# Side-chain swaps in a nanobody against a NifU domain protein

The target is the NIF system FeS cluster assembly NifU C-terminal domain-containing protein from Burkholderiaceae.

Target sequence: MSAQLDDFRRALTPTREGLEAAGFDFEVSEVEGRMKLKVIAGAGACEDCLVPKSLFRDMAVAEIREAGLPERDFDIVYPVDGRRS

Starting nanobody, numbered sequentially: QVQLVESGGGLVQAGDSLRLSCAASGRTSSILGMGWFRQAPGKERERVASIDLGDSETDYADSVKGRFTISRDNAKRTLYLQMNTLKPEDTAVYYCAAFEGVIFSYWGQGTQVTVSS

The predicted pose of the binder on its target:
Amino acid sequence: MSAQLDDFRRALTPTREGLEAAGFDFEVSEVEGRMKLKVIAGAGACEDCLVPKSLFRDMAVAEIREAGLPERDFDIVYPVDGRRS
Amino acid sequence: QVQLVESGGGLVQAGDSLRLSCAASGRTSSILGMGWFRQAPGKERERVASIDLGDSETDYADSVKGRFTISRDNAKRTLYLQMNTLKPEDTAVYYCAAFEGVIFSYWGQGTQVTVSS
């Protein structure tokens, strides 16, 4: 399973590189059979410049399909999700 | 390189309607979606609305739902924002933006919208 997780991380390289260029970090993990795609804001990152989560999901799914990997359920976590109580 | 040029801003009164336009030019074939942002004096820039150019799926900020409508003209590569029932709180510089990944990375120069009470 960890080897499969690394395959998904590699497939999502275009997304990760775009996020890193905009000042974000990007973590990919697996929880109970679902992939968690976590976007972490660095200093000065424009959080509102992130696309809506539904579009983020569609792009991630397309990258996974392009790499020939099986479709997985995704949980998308944006920085604001952790600050809103 | 993609260029975005906004137009249609101005001074209106509360309750009025206004339609913003955004013309996209250059290498637009890579653009996956577009949106409108606004920034009021002393406030952070906020997303107002966005549209996926592939399936026309839209997203709106809660503060504008039911009043603003984002749309596009496929033939002209033009994005619109129809703003109805305008309020003084809508006063801001409105920016057109586009994305080809998970970040809005192309921006116009902005157009001022001022709503007087």

None of these binders has been made or assayed, so every structure and binding effect here is a prediction.

## Step 1: Ile103 and Phe104

Valine in place of Ile103, with methionine in place of Phe104, comes out behind the starting design in the prediction. Originally, this CDR3 pair covers a greasy target patch: Ile103 meets Leu19, Ala22, Phe24, Cys49 and Leu50, while Phe104 touches Val51 and shares a backbone hydrogen bond with Cys49. The variant cannot be placed reliably, and neither swap can be blamed alone.

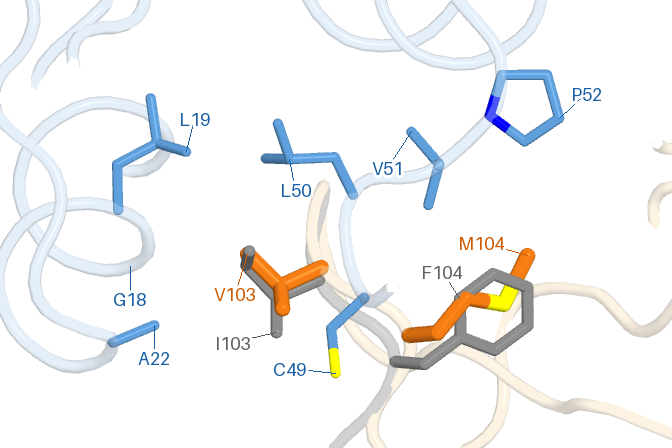
Valine and methionine at binder positions 103 and 104 near target Leu19, Ala22, Cys49 and Val51, with old side chains gray, new ones orange and target residues blue. Dashes in these pictures mark polar contacts in a single prediction; the description keeps to bonds found in a majority of the models.

## Step 2: Leu32

Tyrosine in place of Leu32 is predicted to bind worse. The CDR1 leucine makes a nonpolar contact with the target's Met59. The tyrosine version yields no trustworthy arrangement, so contacts cannot tell us why.

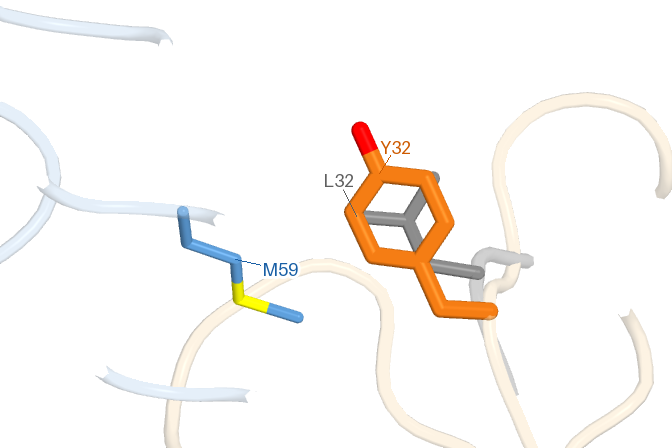
Tyrosine in place of Leu32, with target Met59.

## Step 3: Ile103

The calculation disfavors phenylalanine in place of Ile103. A rigid ring may be too bulky for isoleucine's spot among the target's Leu19, Ala22 and Phe24, though the modelled complex is too uncertain to show it.

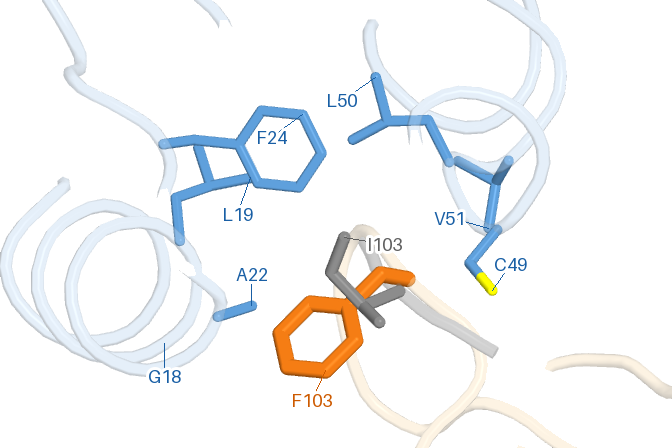
Phenylalanine in place of Ile103, near target Leu19, Ala22 and Phe24.

## Step 4: Phe99

Alanine in place of Phe99 comes out ahead in the prediction. The CDR3 ring lay against the target's Val51, Leu55 and Met59, whereas alanine only grazes Val51. The binder's Val102 now reaches Met59 and its Phe104 reaches Leu50 and Pro52, although framework Arg47 loses a hydrogen bond to target Asp48. Removing bulk plausibly lets the loop settle better. This design becomes the current lead.

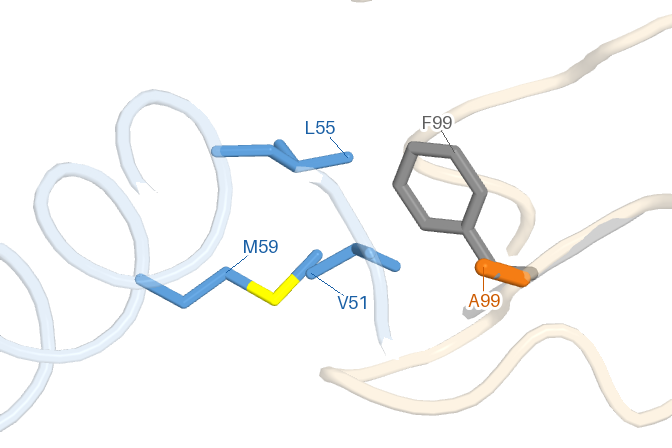
Alanine in place of Phe99, with target Val51, Leu55 and Met59.

## Step 5: Ile103

With glutamine in place of Ile103, the design ranks worse than the current lead. Glutamine keeps the target's Ala22 and Cys49 but gives up Leu19, Phe24 and Leu50, and the binder's Val102 loses side-chain contact with Val51. A polar amide probably suits this oily patch poorly.

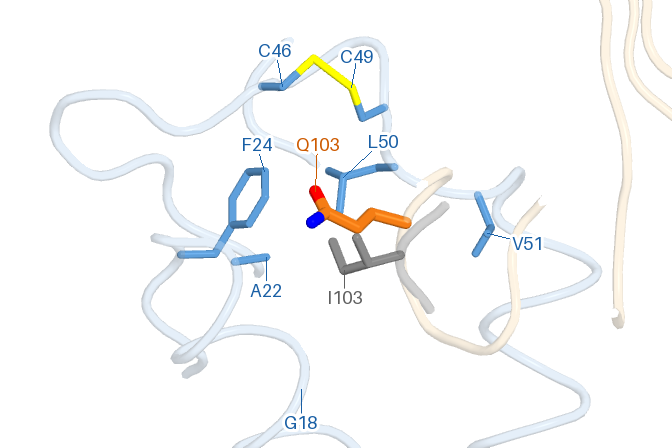
Glutamine in place of Ile103, near target Ala22, Phe24, Cys49 and Leu50.

## Step 6: Ile103

Tryptophan in place of Ile103 is predicted to bind far worse. It hydrogen-bonds to the target's Gly18 backbone and touches Ala22 and Leu50, but loses Leu19, Phe24 and Cys49. Its neighbors Val102 and Phe104 also lose packing against target Val51 and Pro52, respectively, suggesting that the large ring displaces the loop.

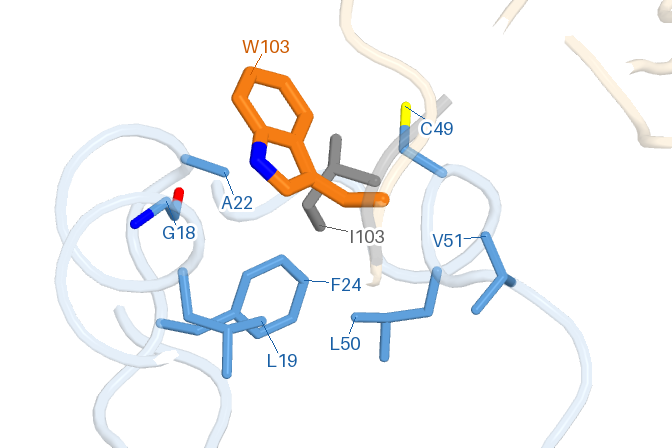
Tryptophan in place of Ile103, near target Gly18, Ala22 and Leu50.

## Step 7: Asp52 and Val102

Asparagine in place of Asp52, with proline in place of Val102, is favored by the calculation. In CDR2, Asp52 sat close to the target's Asp58, both negatively charged. Neutral asparagine hydrogen-bonds to that aspartate and touches Leu55.

In CDR3, proline retains valine's contacts with target Leu19, Phe56 and Met59, trades packing at Thr15 and Val51 for Gly18, and preserves the backbone hydrogen bond to Val51. Relieved repulsion and a stiffer loop could each help, but the credit cannot be divided. Both swaps join the current lead.

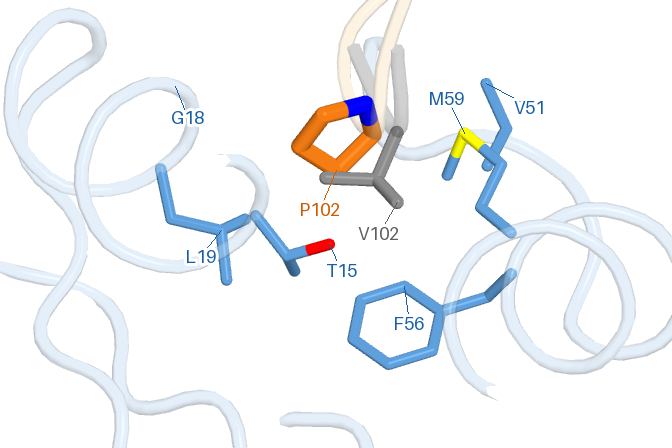
Proline in place of Val102, with target Gly18, Leu19, Val51, Phe56 and Met59.

## Step 8: Asn52

Leucine in place of Asn52 is less likely to bind, by the model. It still touches the target's Leu55 but cannot hydrogen-bond to Asp58. That loss seems to matter, even though the binder's Asp55 no longer sits near Asp58's matching charge.

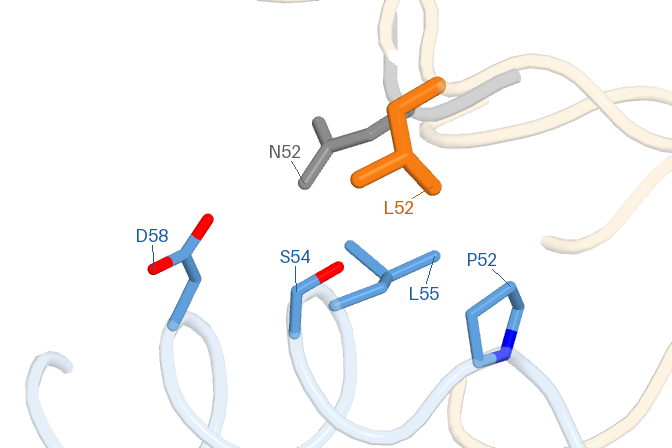
Leucine in place of Asn52, near target Leu55 and Asp58.

## Step 9: Ala99

Methionine in place of Ala99 falls far behind in the prediction. It restores the contacts phenylalanine had with the target's Val51, Leu55 and Met59. Both larger residues touch more of the target yet trail alanine, which suggests that bulk here obstructs the overall fit.

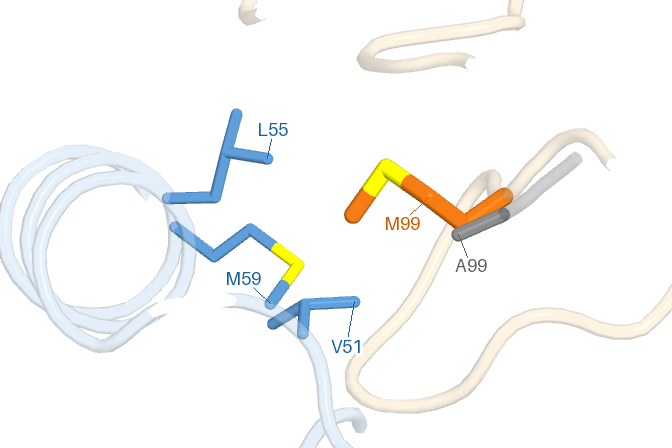
Methionine in place of Ala99, with target Val51, Leu55 and Met59.

## Step 10: Ile103

Phenylalanine in place of Ile103, now tried on the current lead, ranks worse. Of isoleucine's partners on the target, only Ala22 remains. As with tryptophan, the ring apparently cannot settle into the patch, however hydrophobic it is.

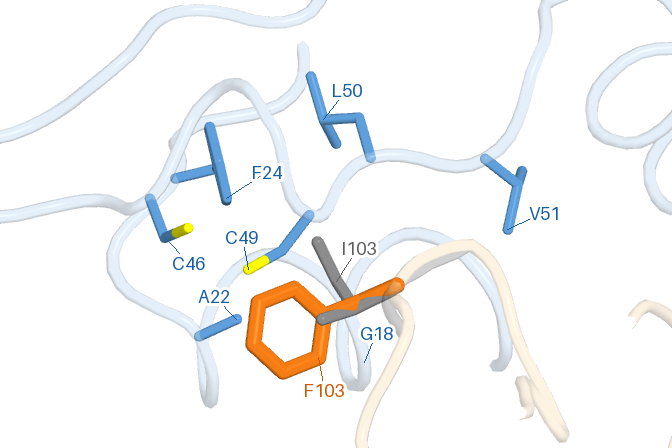
Phenylalanine in place of Ile103, near target Ala22, Phe24 and Cys49.

## Step 11: Asn52

Phenylalanine in place of Asn52 is disfavored by the calculation. The ring rests against the target's Leu55 and Asp58, but the hydrogen bond is gone. Together with the leucine result, this suggests that Asp58 needs a polar partner.

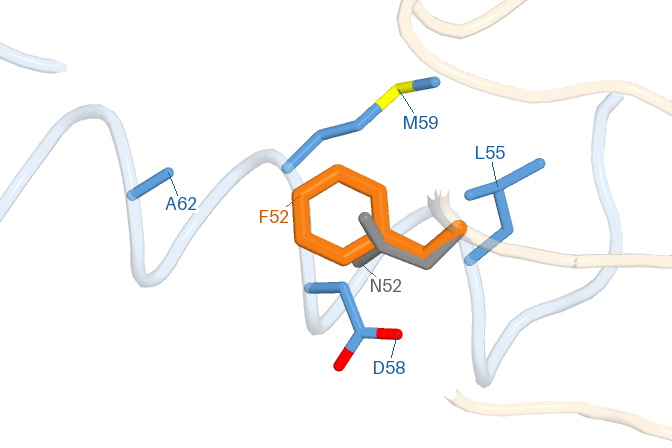
Phenylalanine in place of Asn52 near target Leu55 and Asp58, with the old binder overlaid on the new pose.

## Step 12: Pro102

With glycine in place of Pro102, the design is predicted to bind much worse. The backbone hydrogen bond to the target's Val51 survives, but the contacts with Gly18, Leu19, Phe56 and Met59 vanish. Glycine probably leaves a gap between these target helices and loosens the loop.

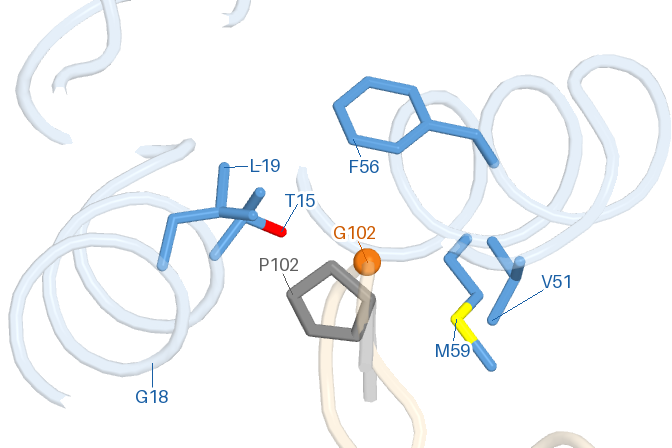
Glycine in place of Pro102, with target Gly18, Leu19, Val51, Phe56 and Met59.

## Step 13: Leu32

Tryptophan in place of Leu32 ranks about level with the current lead. Leucine meets only the target's Met59, while tryptophan spreads along that helix to Leu55, Asp58 and Ala62 as well. The wider footprint brings no predicted gain, so leucine stays.

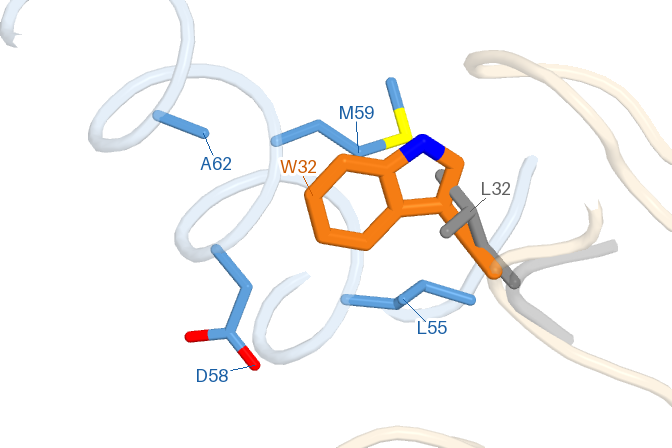
Tryptophan in place of Leu32, with target Leu55, Asp58, Met59 and Ala62.

## Step 14: Phe104

Proline in place of Phe104 comes out behind in the prediction. It touches the target's Cys49 but abandons the Leu50, Val51 and Pro52 loop. The backbone hydrogen bond to Cys49 also disappears, probably because proline has no amide hydrogen to donate. Elsewhere, the binder's Ile103 loses Leu19, while framework Phe37 gains Cys49.

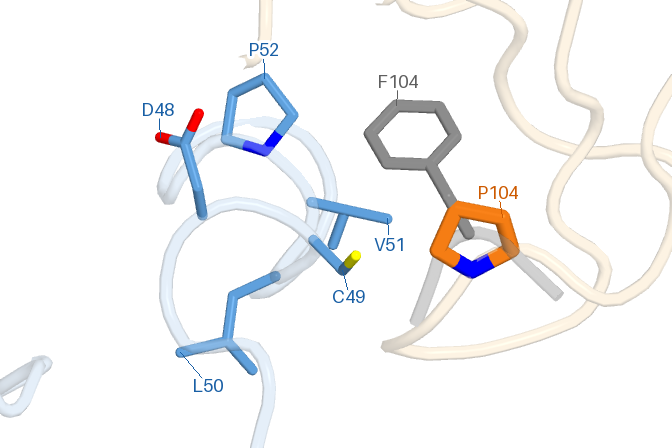
Proline in place of Phe104, with target Cys49, Leu50, Val51 and Pro52.

## Step 15: Leu32

Tyrosine in place of Leu32, retried on the current lead, ranks worse. It keeps the target's Met59 and adds Leu55, so the contacts do not explain the drop. Nor does size alone, since the larger tryptophan is tolerated.

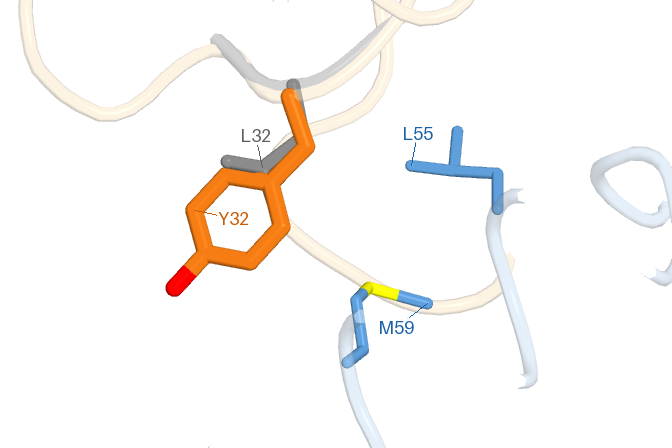
Tyrosine in place of Leu32, with target Leu55 and Met59.

## Step 16: Ile103

Valine in place of Ile103 is predicted to bind better and becomes the current lead. Shorter by one carbon, it holds the target's Ala22, Phe24 and Cys49 while releasing Leu19 and Leu50, and the binder's Phe37 gains contact with Cys49. A compact branched residue may let the nanobody seat more comfortably. The setback in step 1 could reflect the accompanying methionine or the earlier background.

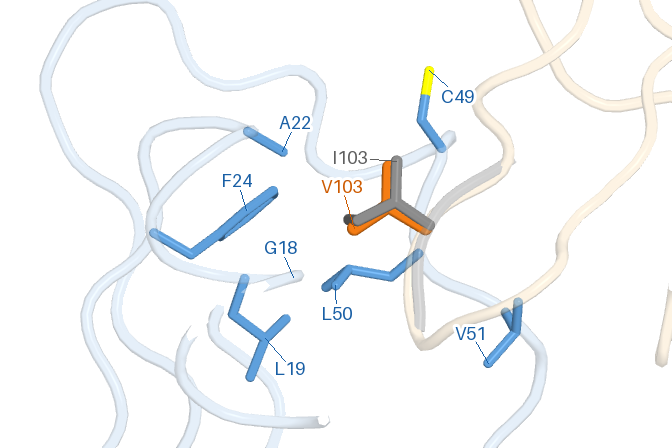
Valine in place of Ile103, near target Ala22, Phe24 and Cys49.

## Step 17: Asp59 and Phe104

Glutamate in place of Asp59, with methionine in place of Phe104, is less likely to bind, by the model. In CDR2, glutamate touches the target's Pro52 just as aspartate did. Methionine keeps the contact and backbone bond with Cys49 but loses Val51 and Pro52, while the binder's Leu32 picks up Leu55. Losing the ring is a plausible cause, though neither swap is tested alone.

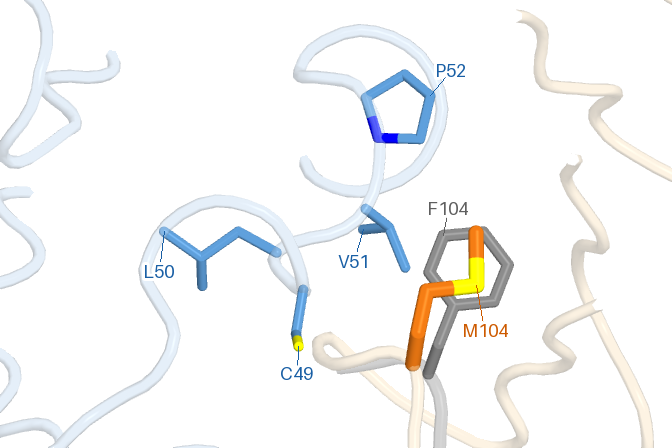
Methionine in place of Phe104, with target Cys49, Val51 and Pro52.

## Step 18: Gly101

Leucine in place of Gly101 makes little difference to the prediction and is not kept. The CDR3 glycine only brushes the target's Val51 and Met59, whereas leucine reaches Pro14. That gain may be offset as the binder's Pro102 loses Gly18 and Leu19 and its Val103 loses Phe24.

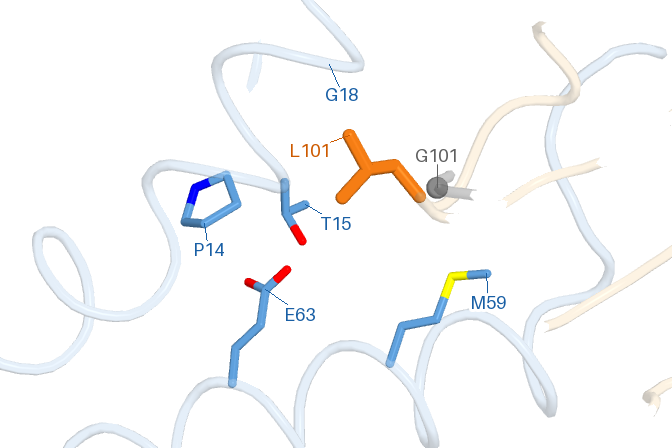
Leucine in place of Gly101, near target Pro14, Gly18 and Met59.

## What this target wants

The best design comes from step 16 and carries Asn52, Ala99, Pro102 and Val103. It ranks far better than the start, and its interface is modelled with confidence.

Final sequence: QVQLVESGGGLVQAGDSLRLSCAASGRTSSILGMGWFRQAPGKERERVASINLGDSETDYADSVKGRFTISRDNAKRTLYLQMNTLKPEDTAVYYCAAAEGPVFSYWGQGTQVTVSS

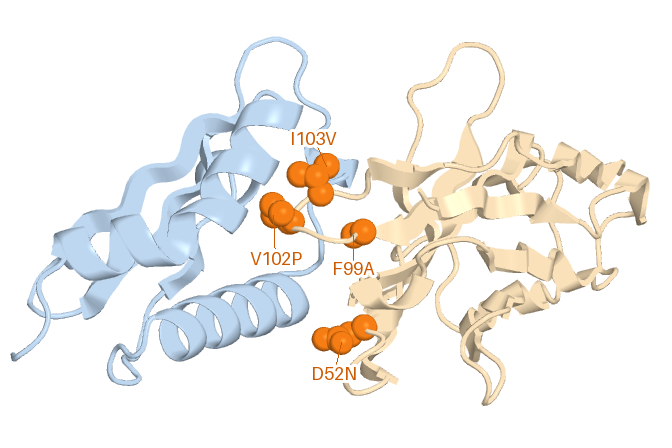
The whole final complex, with the target pale blue, the binder pale orange and the side chains that differ from the start as orange spheres.

The predictions favor an interface carried by CDR3 positions 102 to 104, with backbone hydrogen bonds to the target's Val51 and Cys49. Binder position 102 does well with a compact nonpolar residue such as proline against Leu19, Phe56 and Met59. Position 103 prefers a small branched one, best of all valine, against Ala22 and Phe24. Position 104 does best with phenylalanine over Val51 and Pro52.

Around that core, the calculation favors a small residue at binder position 99 and a neutral hydrogen-bond donor at 52, facing target Asp58. Leucine suffices at 32, and framework Phe37 and Trp107 add contact with target Cys49.

The binder choices to avoid, by these predictions, are bulk at 99, glycine at 102, aromatics or glutamine at 103, proline at 104, greasy residues at 52 and tyrosine at 32. Extra contact with this target does not by itself improve predicted binding.